# Designing a minibinder against a MoaD/ThiS family protein

The most distinctive residue of this site is a phenylalanine in the target's C-terminal tail, just after two prolines. The target is a MoaD/ThiS family protein from Bacteroidota, and the binder was a helical design of 73 residues. All structures and binding outcomes here were computed, and none was measured.

Target sequence: MQLTIKYFGPLTDITGCREERFEFEKGKTVSELLIALHGKYPELAEQKFKVAHNRELAEGNTRVTSTEIGLLPPFAGG

Starting binder: SELVRYAYLGAALADGQPDEEAEEVFEDPEEFRRHRDALLEFARRSGGESRRFFERSARDLERARREWKRRRQ

The two are predicted to dock like this:
């Protein structure tokens, strides 16, 4: 499936973009997605962020079933 | 959580990203307040760079709304 990944705040300095399309296998986990993104952008390992899947907070074991992914600066709660 | 949904869309709209919900958020004062207040709440819960990001997003969202209204006159 083709994901739309949105990057917010300082993450855009690493990715060079606010949004990109990214080919990914439906049903794989957020952890697996982050491994792939780390391969593309090694500097992401130095940043803290939260992941939104379909506009909801996601955890590493969340399965990717929606095309909309967001990486946001970390926030307390949740 | 509804808070995360509001803050996420608020941040995207503050960045100028198109969204099919943009008109409703900018036109309805209660919808706008929900999104702006979610960003401000995340700022209050955060420190450092995250706090600055969420505070800036709330200001940028207000600016985006003013620009949207001006274009619709």
């Amino acid at each position: 499936m083709q994901l739309t990944i949105k990057y917010f705040g300082p993450l855009t300095d690493i990715t060079g973009c606010r949004e990109e399309r990214f080919e990914f296998e439906k049903g794989k986990t957020v952890s697996e997605l982050l491994i792939a993104l780390h391969g593309k952008y090694p500097e992401l390992a130095e940043q803290k962020f939260k992941v939104a899947h379909n506009r909801e907070l996601a955890e590493g074991n969340t399965r990717v079933t929606s095309t909309e992914i967001g990486l946001l600066p970390p926030f307390a709660g949740g | 959580s509804e808070l995360v949904r509001y803050a996420y869309l608020g941040a995207a709209l503050a960045d100028g990203q198109p969204d099919e919900e943009a008109e409703e958020v900018f036109e309805d004062p209660e919808e706008f307040r929900r999104h702006r207040d979610a960003l401000l709440e995340f700022a209050r819960r955060s420190g450092g760079e995250s706090r600055r990001f969420f505070e800036r997003s709330a200001r940028d969202l207000e600016r985006a709304r003013r620009e949207w209204k001006r274009r619709r006159q």

That phenylalanine, target F75, lay against binder V4, F42 and F54. Nearby, binder Y8 rested on the target's strands and hydrogen-bonded to target E68, while binder D19 and E21 formed salt bridges with target R55. Each variant was made from the current lead, the best binder up to that point, and compared with it.

## P18D

The P18D mutant was classed as about neutral for predicted affinity. Neither proline nor aspartate at this binder loop position kept a steady contact with the target, which probably explains the indifference. The starting design remained the current lead.

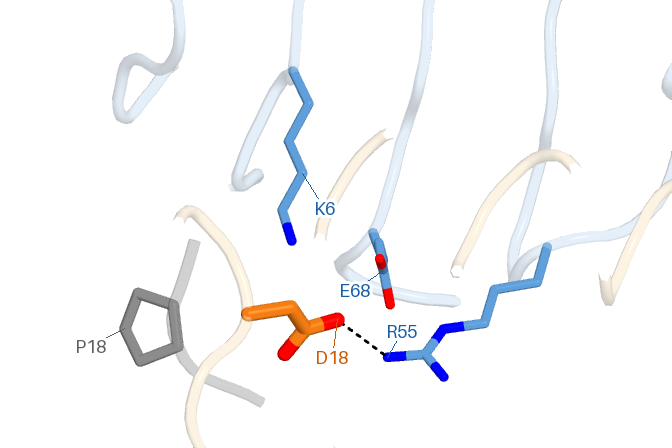
P18D is shown with the old side chain in gray, the new one in orange, and target K6, R55 and E68 in blue. Each close-up shows one of several predicted models, with close polar atoms joined by dashes; some don't hold up in repeat predictions, and the text doesn't count them.

## V4R/Q17M/D19W

Following V4R/Q17M/D19W, the modelled complex was far less stable. Binder V4, in helix 1, had touched target E56, L57 and F75. In the binder's loop, Q17 had hydrogen-bonded to target K6 and D19 had paired with target R55. The variant could not be placed reliably. Crowding by arginine and removal of the salt bridge are plausible causes, but their effects could not be separated.

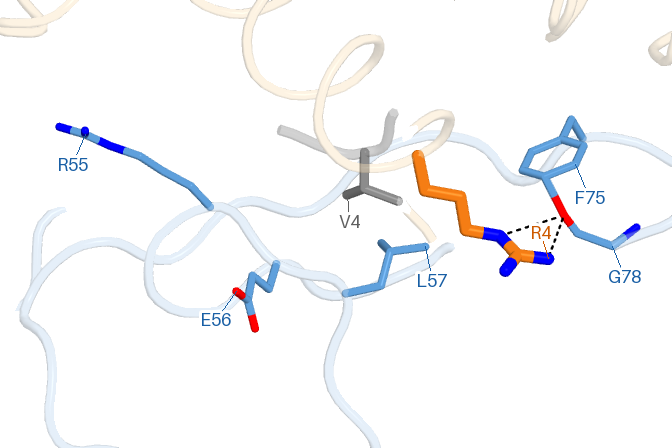
V4R is shown with target R55, E56, L57 and F75.

## Y8I

Taken alone, Y8I was predicted to bind far less tightly than the current lead. The helix 1 tyrosine had spanned target F8, A52, R55, E68, G70 and L72. Isoleucine is shorter, branched and unable to offer a side-chain hydrogen bond to target E68, so it probably could not fill that space. No dependable bound arrangement emerged.

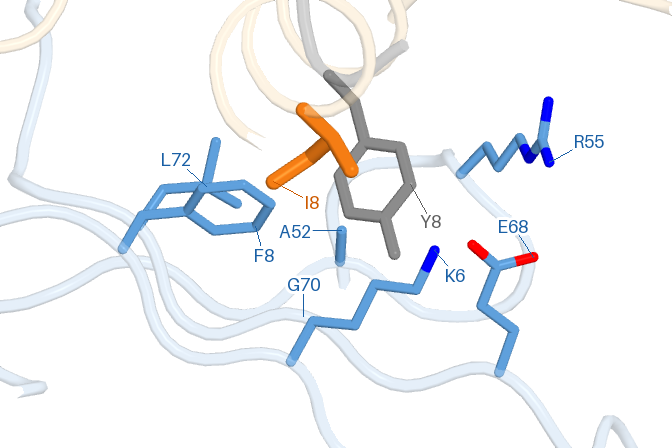
Y8I is overlaid on the earlier design's pose, with target F8, A52, R55 and E68.

## Y8D/E21R/F54Y

For Y8D/E21R/F54Y, computed binding suffered greatly. Of the tyrosine's former partners, binder D8 kept only target R55. Binder R21, in helix 2, paired with target E68 but put a positive charge beside target R55, where a salt bridge had been. Binder Y54, in helix 4, left target F75 and hydrogen-bonded to the backbone of target P73. Given Y8I, losing the ring at position 8 was a likely cause, though it was not isolated here.

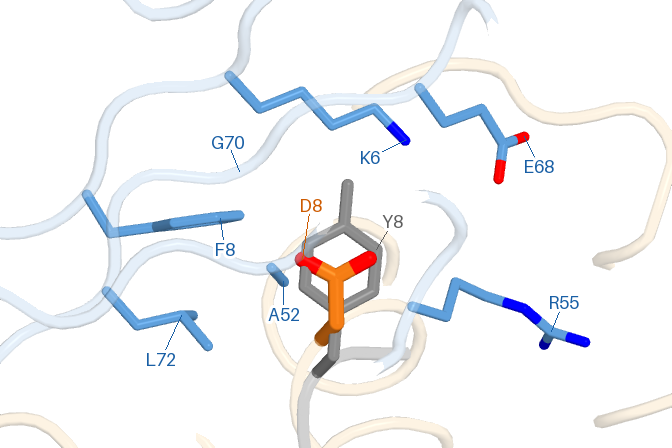
Y8D is shown with target F8, R55, E68 and L72.

## A11F

Were A11F adopted, the target would be expected to be held far more weakly. Alanine in helix 1 had touched target F8, and phenylalanine also reached target L72. However, binder V4 lost target F75 and binder A12 lost target F8, suggesting that the ring wedged the helix out of position.

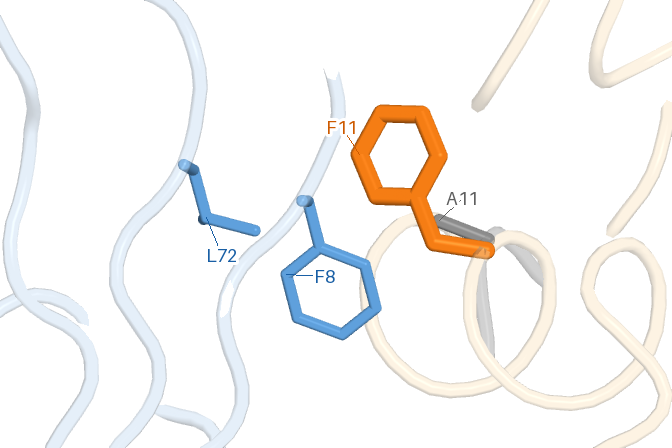
A11F is shown with target F8 and L72.

## E49Q

With E49Q in place, the target was predicted to be engaged about as well as by the current lead. Glutamate in helix 4 had rested on target P10, which glutamine only grazed. The charge had no salt-bridge partner on the target and appeared dispensable. The mutation was not kept.

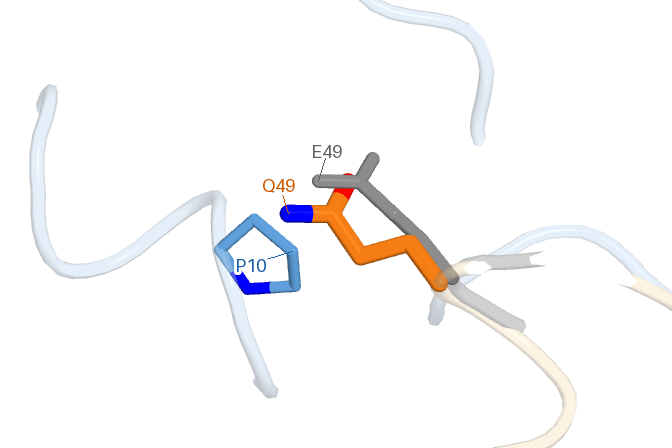
E49Q is shown with target P10.

## F42W

The F42W mutant was computed to be strongly affinity-reducing. Tryptophan in helix 3 retained the contact with target F75 and added a hydrogen bond to the backbone of target P73. Meanwhile, binder V4, R5 and Y8 lost their packing against target F75, R55 and G70, respectively. Accommodating the larger ring may have unsettled helix 1.

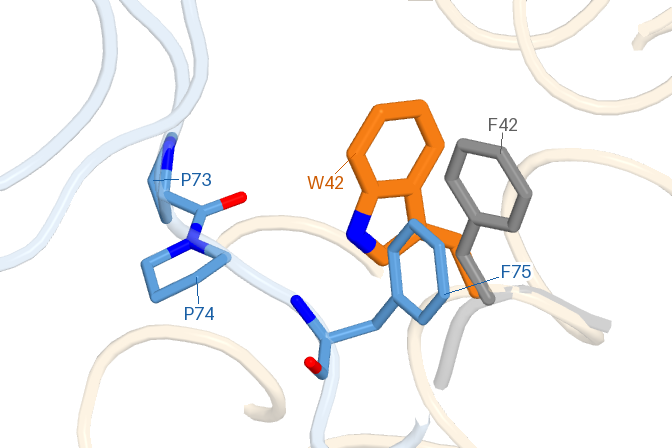
F42W is shown with target P73, P74 and F75.

## E49F

Following E49F, the complex was predicted to be less stable. Phenylalanine kept the contact with target P10 and extended to target P73. Aromatic rings often sit well against prolines, so the contacts did not explain this loss.

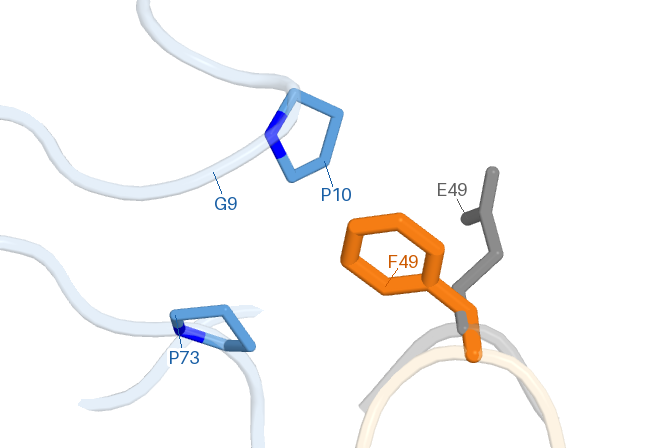
E49F is shown with target G9, P10 and P73.

## Q17L

On its own, Q17L was predicted to bind more tightly, and the variant became the current lead. This loop residue gave up its hydrogen bond to target K6 but stayed against that side chain, which binder A12 now touched too. Binder Y8 lost contact with target G70 and L72. Lysine has a long hydrocarbon stem, and leucine may have covered it without the cost of stripping water from an amide.

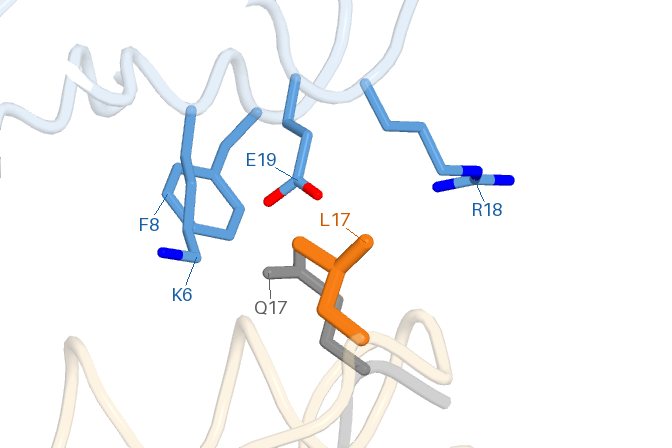
Q17L is shown with target K6, F8, R18 and E19.

## D15Q/E49A/S50A

As for D15Q/E49A/S50A, modelled binding suffered. Binder Q15, in helix 1, stayed against target R18 and added contacts with target F8 and the backbone of target Y7. In helix 4, binder A49 lost a faint contact with target P10, and binder A50 could not make serine's hydrogen bond to the backbone of target P74. That loss may have outweighed the gains, but no variant tested it alone.

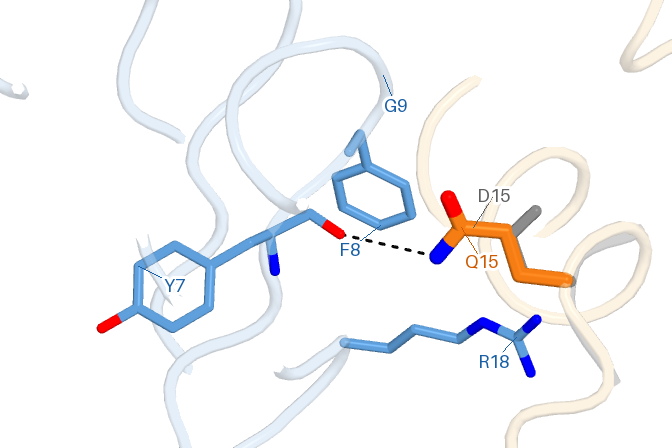
D15Q is shown with target Y7, F8, G9 and R18.

## F42L/S46A/F54Y

With F42L/S46A/F54Y, the target was expected to be held more tightly. This variant, which retained Q17L, became the current lead. Binder L42 still met target F75, and binder A46 settled against that ring from a loop where serine had only brushed the tail. Binder Y54 touched target P73 and F75 and hydrogen-bonded to the proline's backbone. Binder R45 also gained a backbone hydrogen bond with target A76.

Together, the mutations seemed to surround the target's ring with nonpolar groups while satisfying its backbone. None can be credited alone, and F54Y had also appeared in a much poorer variant.

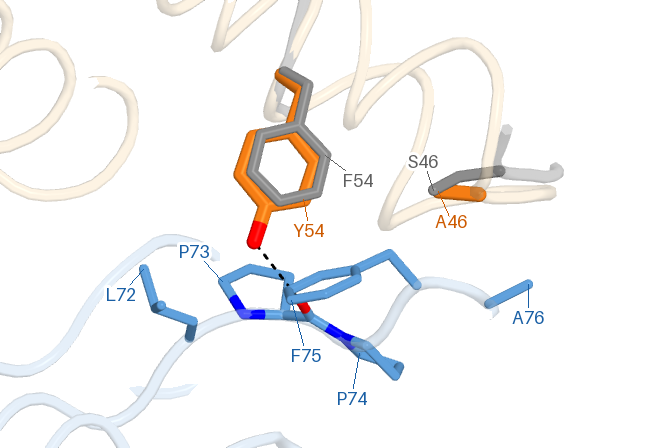
F54Y and S46A are shown with target P73, P74, F75 and A76.

## A46V

With A46V in place, predicted engagement was worse than with the current lead. Valine still touched target F75, but binder S50 lost its hydrogen bond and packing with target P74, and binder E49 left target P10. The branched side chain probably displaced the start of helix 4.

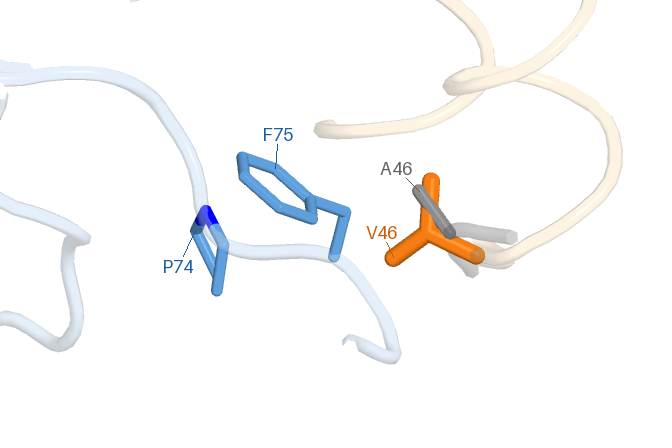
A46V is shown with target P74 and F75.

## Y8R

The Y8R mutant was classed as sharply reducing predicted affinity. Arginine kept target F8 and formed a salt bridge with target E68, but it lost target A52 and lay near the positive charges of target K6 and R55. Repulsion and poorer packing probably cost more than the salt bridge returned.

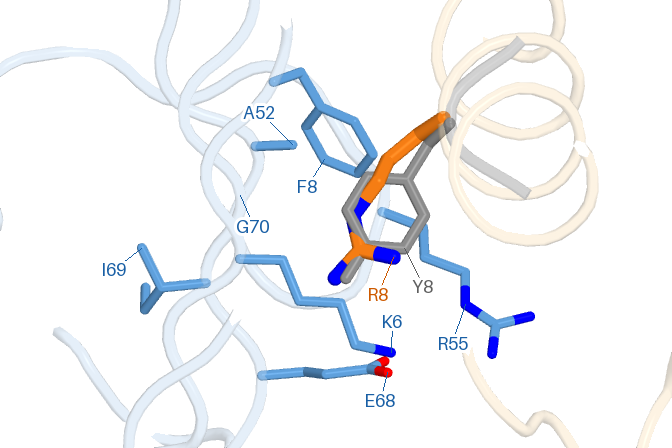
Y8R is shown with target K6, F8, R55 and E68.

## V4D

Following V4D, the computed complex was far less stable. Aspartate retained target L57 but lost target E56 and F75. A carboxylate is costly to bury and would be unwelcome near a glutamate, so this spot appeared to need valine's nonpolar surface.

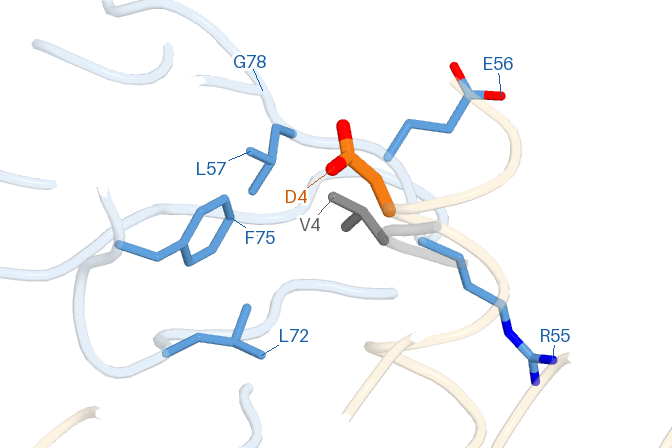
V4D is shown with target E56, L57 and F75.

## R5Q/L17G/Y54R

Taken together, R5Q/L17G/Y54R gave far weaker predicted binding, and the binder's placement was uncertain. Binder R5, in helix 1, had formed a salt bridge with target E56. Binder L17 had covered target K6, and binder Y54 had held target P73 and F75. The mutations altered separate parts of the interface, and any of them might have been responsible.

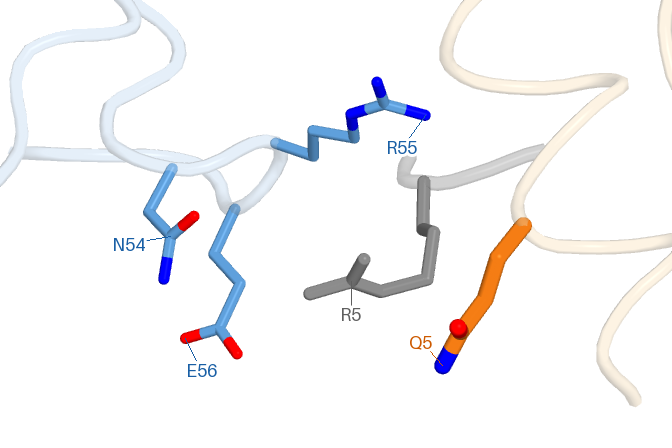
R5Q is overlaid on the earlier design's pose, with target N54, R55 and E56.

## Y8F/A12N/Y54H

In the case of Y8F/A12N/Y54H, predicted binding suffered severely, and no trustworthy arrangement was found. Phenylalanine lacked the hydroxyl that had bonded to target E68. Asparagine added polar bulk in helix 1 where alanine had met target K6 and F8, and histidine shortened the reach toward target P73. The value of the binder's Y8 hydroxyl alone therefore remained unknown.

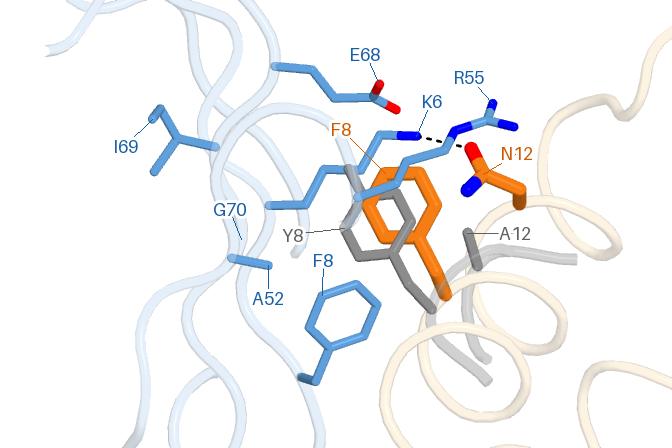
Y8F and A12N are shown with target K6, F8, R55 and E68.

## The resulting design

The best design carried Q17L/F42L/S46A/F54Y. It was predicted to bind far better than the starting design, and its interface was modelled with confidence.

Final binder: SELVRYAYLGAALADGLPDEEAEEVFEDPEEFRRHRDALLELARRAGGESRRFYERSARDLERARREWKRRRQ

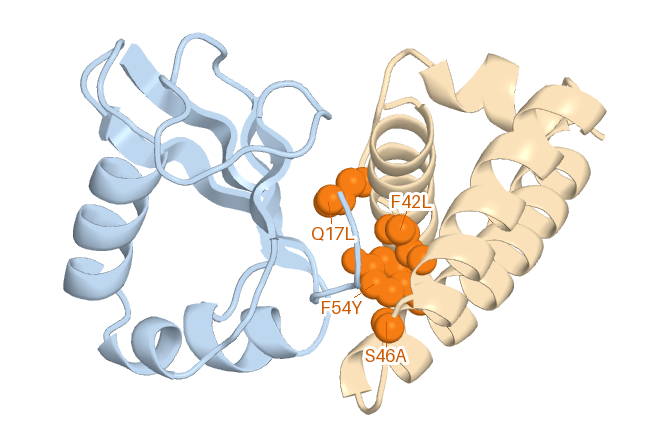
The final complex is shown with the target in pale blue, the binder in pale orange, and side chains changed from the start as orange spheres.

## What this target wants from a binder

Along the target's strands, the predictions favor tyrosine at binder position 8, spanning target F8, A52, R55 and E68. Isoleucine and arginine each fared far worse there. Nearby on the binder, they favor a compact nonpolar residue at 4, a small one at 11, and leucine at 17 against target K6. The salt bridges from binder R5 to target E56, and from binder D19 and E21 to target R55, were retained but never tested singly.

Around target P73 to A76, they favor binder L42, A46 and Y54 as a set, enclosing target F75, with binder R45, S50 and Y54 hydrogen-bonding to the tail's backbone. Binder positions 18 and 49 each tolerated a polar replacement.

The predictions argue against charge at binder positions 4 and 8, and against extra bulk at 11, 42, 46 and 49. A larger side chain often gained a contact while others were lost elsewhere, so a mutation is best judged across the whole interface.